# Tuning a nanobody against a WYL domain protein

The starting design is a nanobody (VHH) that sits across a helix, a loop and a strand of a WYL domain-containing protein from an uncultured Selenomonas species. All structures and outcomes here come from computation, with nothing measured by experiment.

Target sequence: MDKFCTIYMYSGACVTVKFAADTSLMDALVDWFGKSFRIKEEGDGKMLVTLKCNEEAMKYWALQYGDCIEIMEPERLRAAVREVVERMAKKYADCPASPVQSF

Starting nanobody: EVQLQASGGGLVQAGGSLRLSCAASGSIYRIIIWAWYRQSPGKERELVAKSFSTGPRYADSVKGRFTISNDAAKNTVDLQMNSLKPEDTAVYYCNAKYLRKDGDEYVLQDVWGQGTQVTVSS

A model of the two together, with the target as the first chain:
């Protein structure tokens, strides 16, 4: 995706990223990244994707898809995503859903 | 090697209709997105329509007049152009983003047709 790649090129170097994704995301991958990516079908509606992208941009991109995306490589990026997910989990852990209030 | 062949262009009077077709040939595993672009002399190529699995999208200037559709079995995409205006005059290009098999992987590729002239007379 021209817009996404342009914005995130200003925040650092591009690296090769490998991630697992639901195959239902294929249209989104093509729309966001355009070209220069490879996939290997893993079965059960999953695929392994390899592409080059700005590392910081990729962290935020992967997080927007929740558990539909799992960063595999590089390990530092996987770890960075894990740290964000752990912080998010703590923020929601003891916050019960509010009952529907009268309007 | 994959090639796109566009056809169906020509000269039509304002208010008329044309249907463009584009066929893909070659070693294709799956076409993911079809698109139609157009280019008038002295202007940059602009998007006309994209075909996503979630539905088509159109440039504002053609909404309601143009319809993109594709046939996965034939690896073709069409652009039905109704209520044509002189400003629709351009060379129309089809584009496909598709997967090519490379060993046990698939590689996303981008390919363009040669273009077909559409001329709308007033």
């Amino acid at each position: 995706m021209d817009k996404f790649c342009t914005i995130y090129m200003y925040s650092g170097a591009c690296v090769t990223v490998k991630f697992a994704a639901d195959t239902s995301l294929m249209d989104a991958l093509v729309d966001w990244f355009g070209k220069s990516f490879r996939i290997k079908e893993e079965g059960d509606g999953k695929m392994l994707v390899t592409l080059k992208c700005n590392e910081e941009a990729m962290k935020y991109w992967a997080l927007q898809y929740g558990d539909c995306i799992e960063i595999m490589e590089p390990e530092r990026l996987r770890a960075a995503v894990r740290e964000v997910v752990e912080r998010m989990a703590k923020k929601y852990a003891d916050c019960p859903a509010s009952p529907v209030q009268s309007f | 090697e994959v090639q796109l062949q566009a056809s169906g262009g020509g000269l039509v009077q304002a208010g008329g209709s044309l249907r463009l077709s584009c066929a893909a040939s070659g070693s294709i595993y799956r076409i993911i997105i079809w698109a139609w672009y157009r280019q008038s002399p002295g202007k940059e190529r602009e998007l006309v329509a994209k075909s996503f699995s979630t539905g088509p999208r159109y440039a504002d200037s053609v909404k309601g007049r143009f319809t993109i559709s594709n046939d996965a079995a034939k690896n073709t995409v069409d652009l039905q152009m109704n209520s044509l205006k002189p400003e629709d005059t351009a060379v129309y290009y089809c584009n496909a983003k598709y997967l090519r098999k490379d060993g046990d992987e698939y590689v996303l590729q981008d390919v363009w047709g040669q273009g077909t002239q559409v001329t709308v007379s007033s």

Residues are numbered sequentially along each chain, without an antibody numbering scheme.

The nanobody's CDR1 and CDR2 loops face the target helix, where I32 rests on target M26 and V30, and I33 on V30. Nanobody K50 and F52 meet target D31, while S53 hydrogen-bonds to target D27.

CDR3 runs along the target strand, with Y106 and L108 bonding backbone to backbone with target I39 and F37. Its acidic D102 and E105 form salt bridges with target R38, and D104 with target K40.

## 1. What do S53M and V107L do together?

Computed binding goes down sharply, and the variant cannot be placed reliably on the target. Methionine lacks the hydroxyl that S53 offers target D27, while leucine changes the shape of the CDR3 side chain lying against target R38. Either substitution could be responsible.

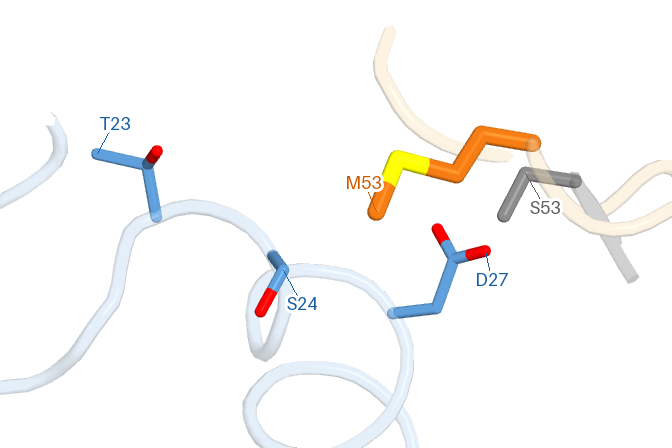
S53M near target T23, S24 and D27, with the old side chain gray, the new one orange and target residues blue. Each close-up shows one of several predicted models, with close polar atoms joined by dashes; the description keeps to bonds found in a majority of the models.

## 2. Can leucine stand in for F52?

F52L is predicted to diminish binding. The CDR2 phenylalanine lies against target D31, but the variant's position is too uncertain to show what leucine does. A shorter side chain may reach the helix less well.

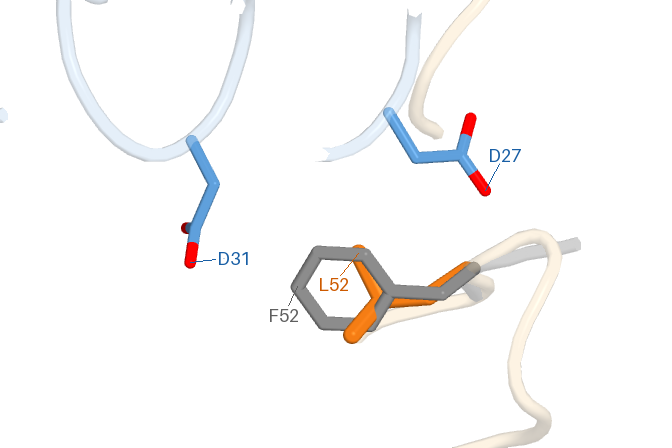
F52L beside target D27 and D31, with the variant laid onto the earlier design's pose.

## 3. How does an aromatic ring fare at position 33?

I33F is a far poorer predicted binder, with no dependable bound arrangement. In CDR1, I33 makes a nonpolar contact with target V30. Phenylalanine is also hydrophobic, so its larger, rigid ring is the likely difficulty.

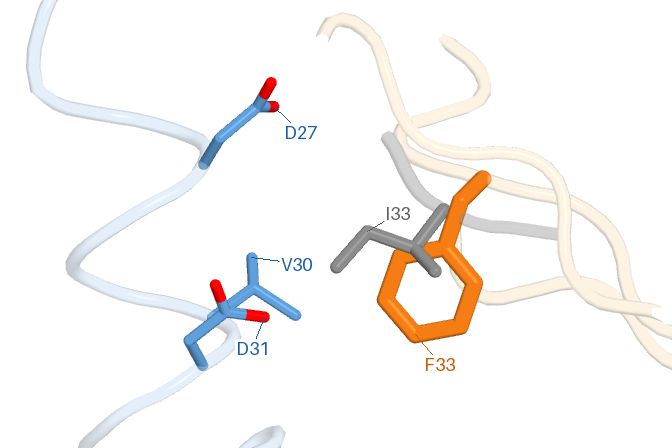
I33F beside target D27, V30 and D31.

## 4. What happens with I32W and L108E?

The pair is predicted to be strongly deleterious, and its placement is unresolved. Tryptophan adds bulk where I32 meets target M26 and V30. Glutamate puts a charge where L108 nestles among target V30, G34, K35 and F37. Crowding and burial of a charge are both plausible causes.

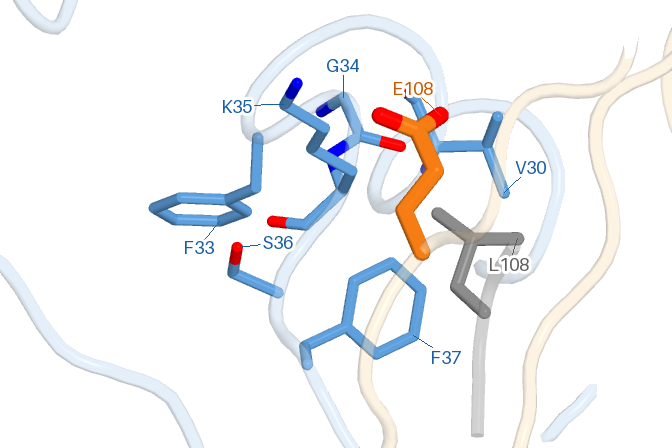
L108E among target V30, F33, G34, K35, S36 and F37, with the variant laid onto the earlier design's pose.

## 5. Do Y29R and V107I shift the balance?

Together they are predicted to be neutral, so neither is kept. In CDR1, Y29 only grazes target E41, and arginine finds no lasting partner. I107 leans on target R38 as valine does.

Elsewhere, nanobody R30 gains a salt bridge to target E41 and T54 hydrogen-bonds to target D27. The K50 bridge and the L108 backbone bond disappear, perhaps offsetting those gains.

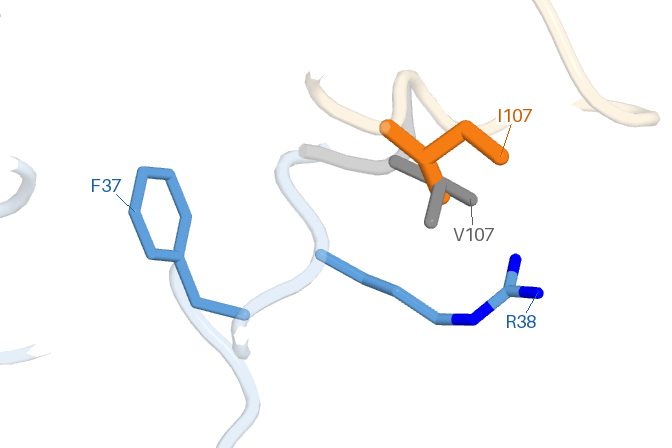
V107I beside target F37 and R38.

## 6. What if D102 becomes glutamine?

With D102Q, computed binding goes down. The salt bridge to target R38 becomes a hydrogen bond, which suggests that the negative charge matters. Nanobody R30, R57 and D110 gain bridges to target E41, D31 and K35, respectively, but the K50 bridge and L108 backbone bond are lost.

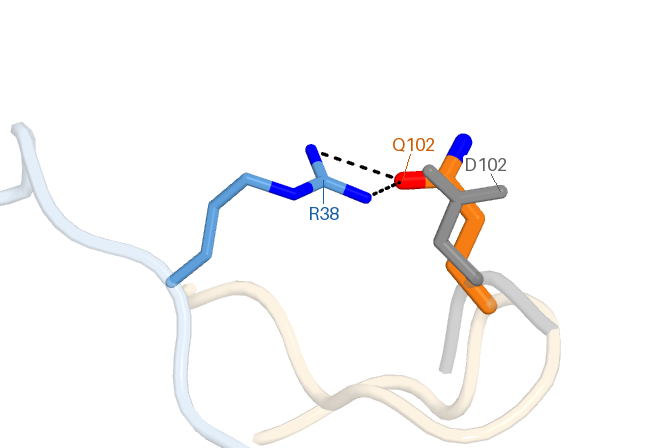
D102Q beside target R38.

## 7. How does leucine compare with isoleucine at position 33?

I33L leaves predicted binding essentially unchanged and is not adopted. Leucine touches target V30 just as isoleucine does. Taken with I33F, this suggests a site that accepts either aliphatic shape but has little room for a ring.

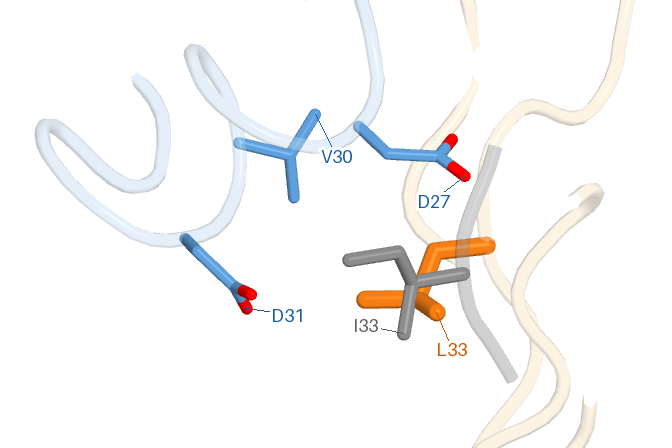
I33L beside target D27, V30 and D31.

## 8. What about the same swap at position 32?

I32L is predicted to diminish binding. The contacts of I32 with target M26 and V30 give way to an uncertain arrangement. Isoleucine branches closer to the backbone than leucine, and that shape may matter more here than next door.

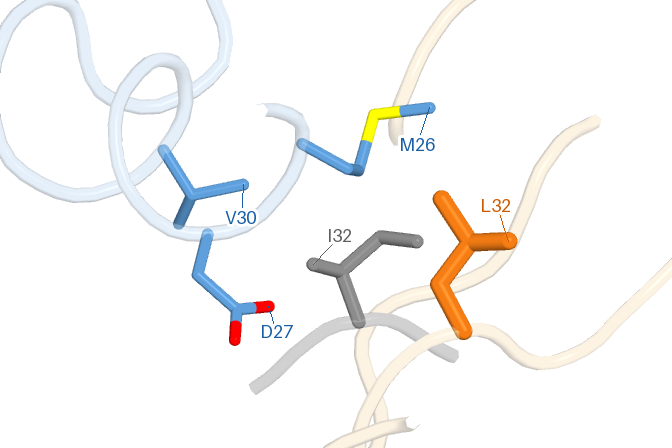
I32L beside target M26, D27 and V30.

## 9. What follows from E105Q and Y106T?

Computed binding falls steeply, and no trustworthy complex emerges. Glutamine removes the charge that E105 pairs with target R38. Threonine removes the ring lying on target E41, at the position whose backbone bonds to target I39. Their separate effects cannot be told apart.

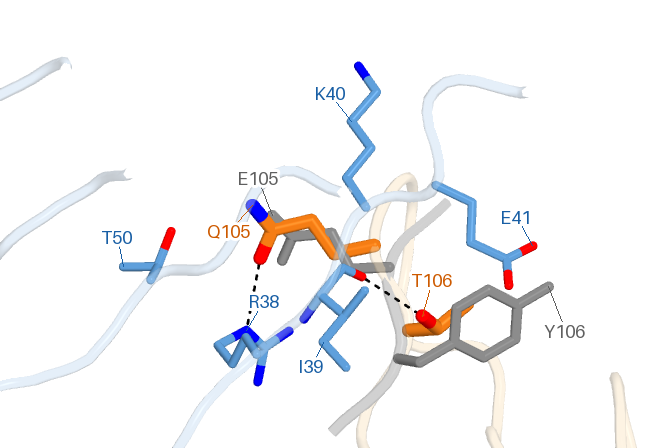
Y106T and E105Q beside target R38, I39, K40, E41 and T50.

## 10. How does I32L combine with D102E?

This variant is a much poorer predicted binder, with no reliable placement. I32L already carries a predicted cost alone. The larger drop hints that glutamate, although still negative, suits target R38 less well than the shorter aspartate in this combination.

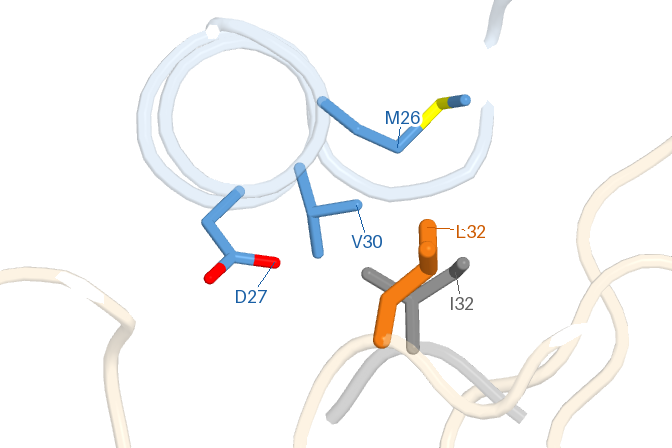
I32L beside target M26, D27 and V30.

## 11. What does glutamine do at position 106?

Y106Q is predicted to boost binding, and it becomes the best design so far. The backbone hydrogen bond to target I39 persists, while the ring's contact with target E41 goes. The tyrosine ring thus appears dispensable, though these contacts do not explain the gain.

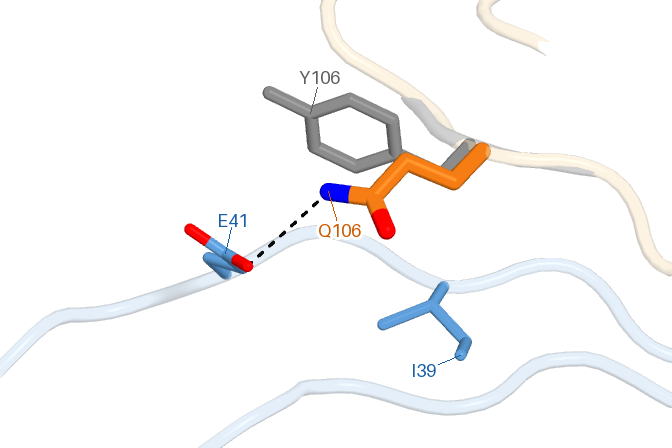
Y106Q beside target I39 and E41.

## 12. And what does leucine do there?

Q106L is predicted to be deleterious, so glutamine stays. Leucine keeps the backbone bond and rests against target I39 and E41, but nanobody L99 loses its own contact with I39. A new hydrophobic contact may come at a neighbor's expense.

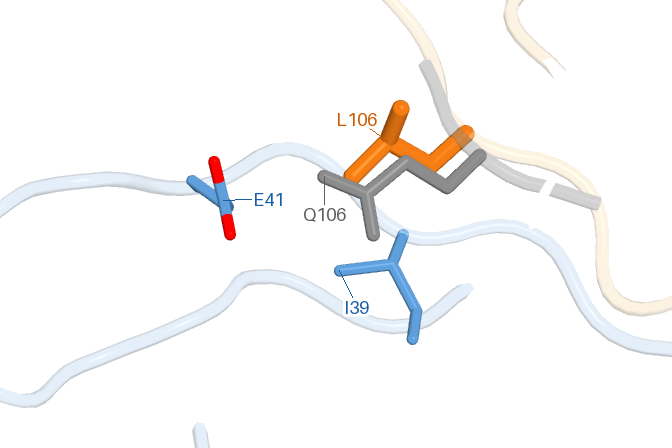
Q106L beside target I39 and E41.

## 13. What comes of pairing I32L with T54G?

Computed binding drops heavily, leaving the variant's position in doubt. Leucine again alters the side chain facing target M26 and V30. T54 only brushes target D27, but glycine could loosen CDR2 and so add to the cost of I32L.

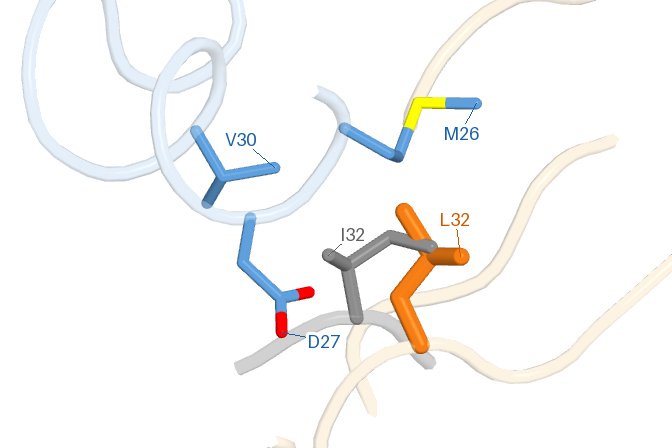
I32L beside target M26, D27 and V30.

## 14. How do S53H and K97L fare?

The pair is predicted to be beneficial, and both substitutions join Q106 in the best design so far. H53 keeps the backbone hydrogen bond to target D27 but loses serine's side-chain bond, while neighboring T54 gains bonds to D27. In CDR3, L97 retains the contact with target V30 and adds target K35, a setting that may suit leucine better than a positive lysine.

Nanobody Y29 also gains a hydrogen bond to target E41, whereas I32 and L108 leave target V30 and K50 loses its bridge to target D31. Neither substitution can be credited alone.

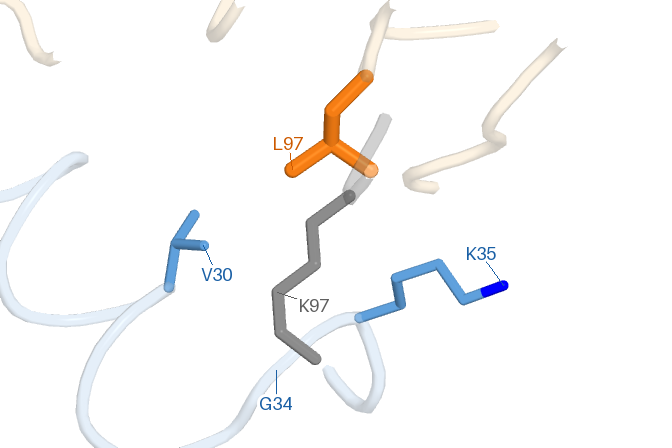
K97L beside target V30, G34 and K35.

## 15. What if R57 becomes phenylalanine?

R57F gives a poorer predicted binder. In the best design so far, this CDR2 arginine forms a salt bridge with target D31, whereas phenylalanine makes no consistent contact. Nanobody F52 also leaves D31, and T54 loses its side-chain bond to target D27. This acidic patch seems to favor a positive partner.

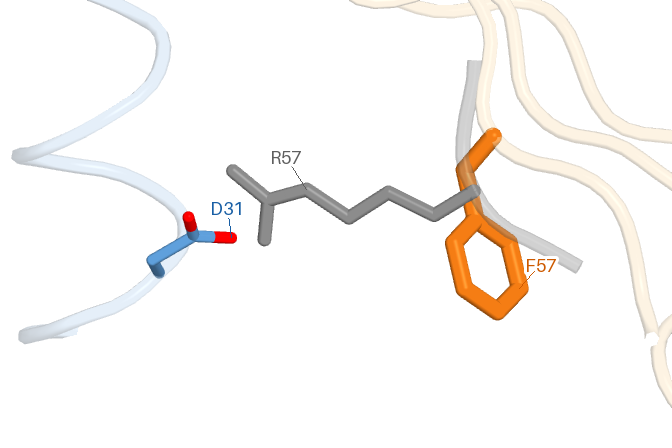
R57F beside target D31.

## 16. What happens when F52R accompanies Q106L?

Computed binding goes up, and both substitutions are carried forward. Where F52 merely lies against target D27 and D31, arginine forms salt bridges with them, and the R57 bridge to D31 lapses. L106 keeps the backbone bond to target I39 and trades side-chain contact with I39 for target E41. Nanobody L99 loses contact with target I39, and D104 no longer lies snugly against target K40.

Since Q106L alone is predicted to be deleterious in an earlier design, arginine is the likelier source of the gain, but F52R is never tested alone.

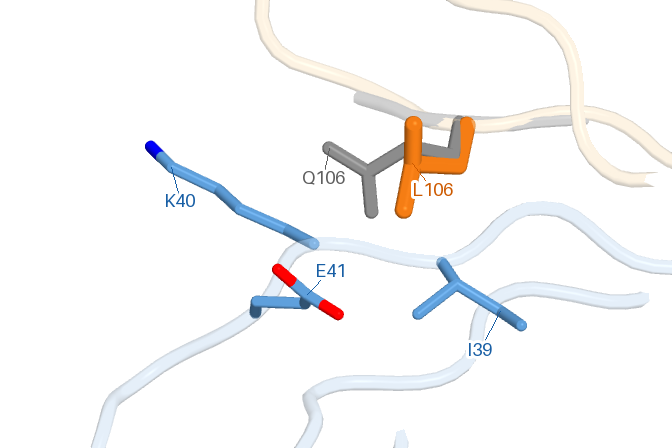
Q106L beside target I39, K40 and E41.

## 17. What is the effect of D102F with L108T?

Together they are predicted to diminish binding greatly. Phenylalanine gives up the salt bridge to target R38 and finds no stable replacement. T108 still touches target K35 and F37 and adds a hydrogen bond to the K35 backbone. The lost charge echoes D102Q, although the smaller, more polar threonine may share the blame.

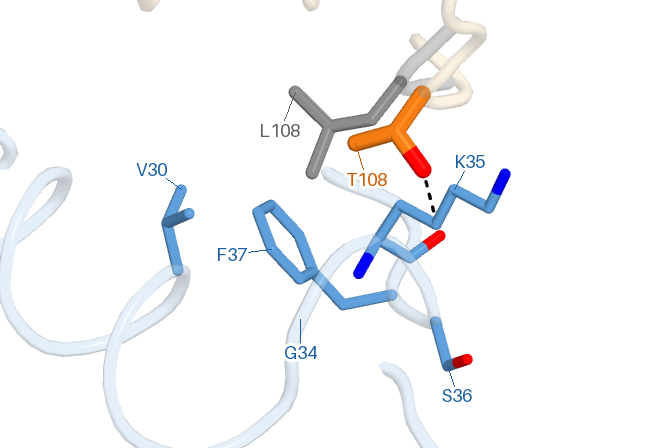
L108T among target V30, G34, K35, S36 and F37.

## The resulting design

The best design overall is variant 16, which differs from the start by F52R, S53H, K97L and Y106L. It is a far better predicted binder than the starting nanobody, and its modelled interface is moderately confident.

Final nanobody: EVQLQASGGGLVQAGGSLRLSCAASGSIYRIIIWAWYRQSPGKERELVAKSRHTGPRYADSVKGRFTISNDAAKNTVDLQMNSLKPEDTAVYYCNALYLRKDGDELVLQDVWGQGTQVTVSS

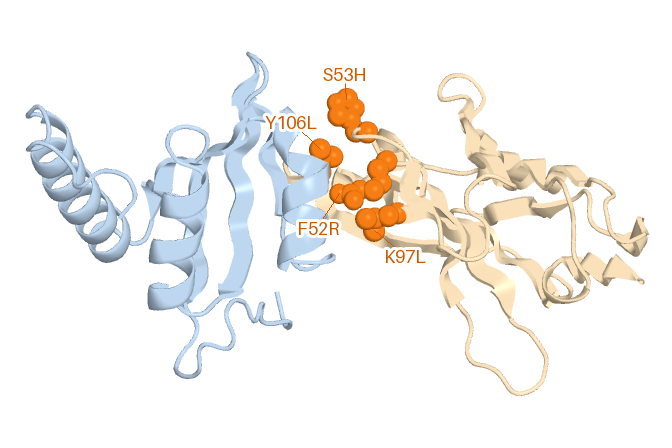
The whole final complex, with the target pale blue, the nanobody pale orange and side chains that differ from the start as orange spheres.

## What this target wants from a binder

The predictions favor matching charges across the site. Target D27 and D31 suit a positive CDR2 partner such as R52, supported by hydrogen bonds from H53 and T54 to D27. Target E41 pairs with nanobody R30. Basic target R38, K40 and K35 are met by acidic CDR3 residues D102, E105, D104 and D110, with the clearest evidence for aspartate at 102.

They also favor medium-sized aliphatic side chains: isoleucine at 32 against target M26, isoleucine or leucine at 33 against target V30, and leucines at 97 and 108 near target K35. Position 106 supplies a backbone bond to target I39 with several different side chains, of which glutamine does best as a single substitution.

The predictions argue against a ring at 33, leucine at 32 or 52, neutralizing D102, and leaving target D31 without a positive partner. Charged or polar replacements for L108 also look risky, though they appear only alongside other substitutions.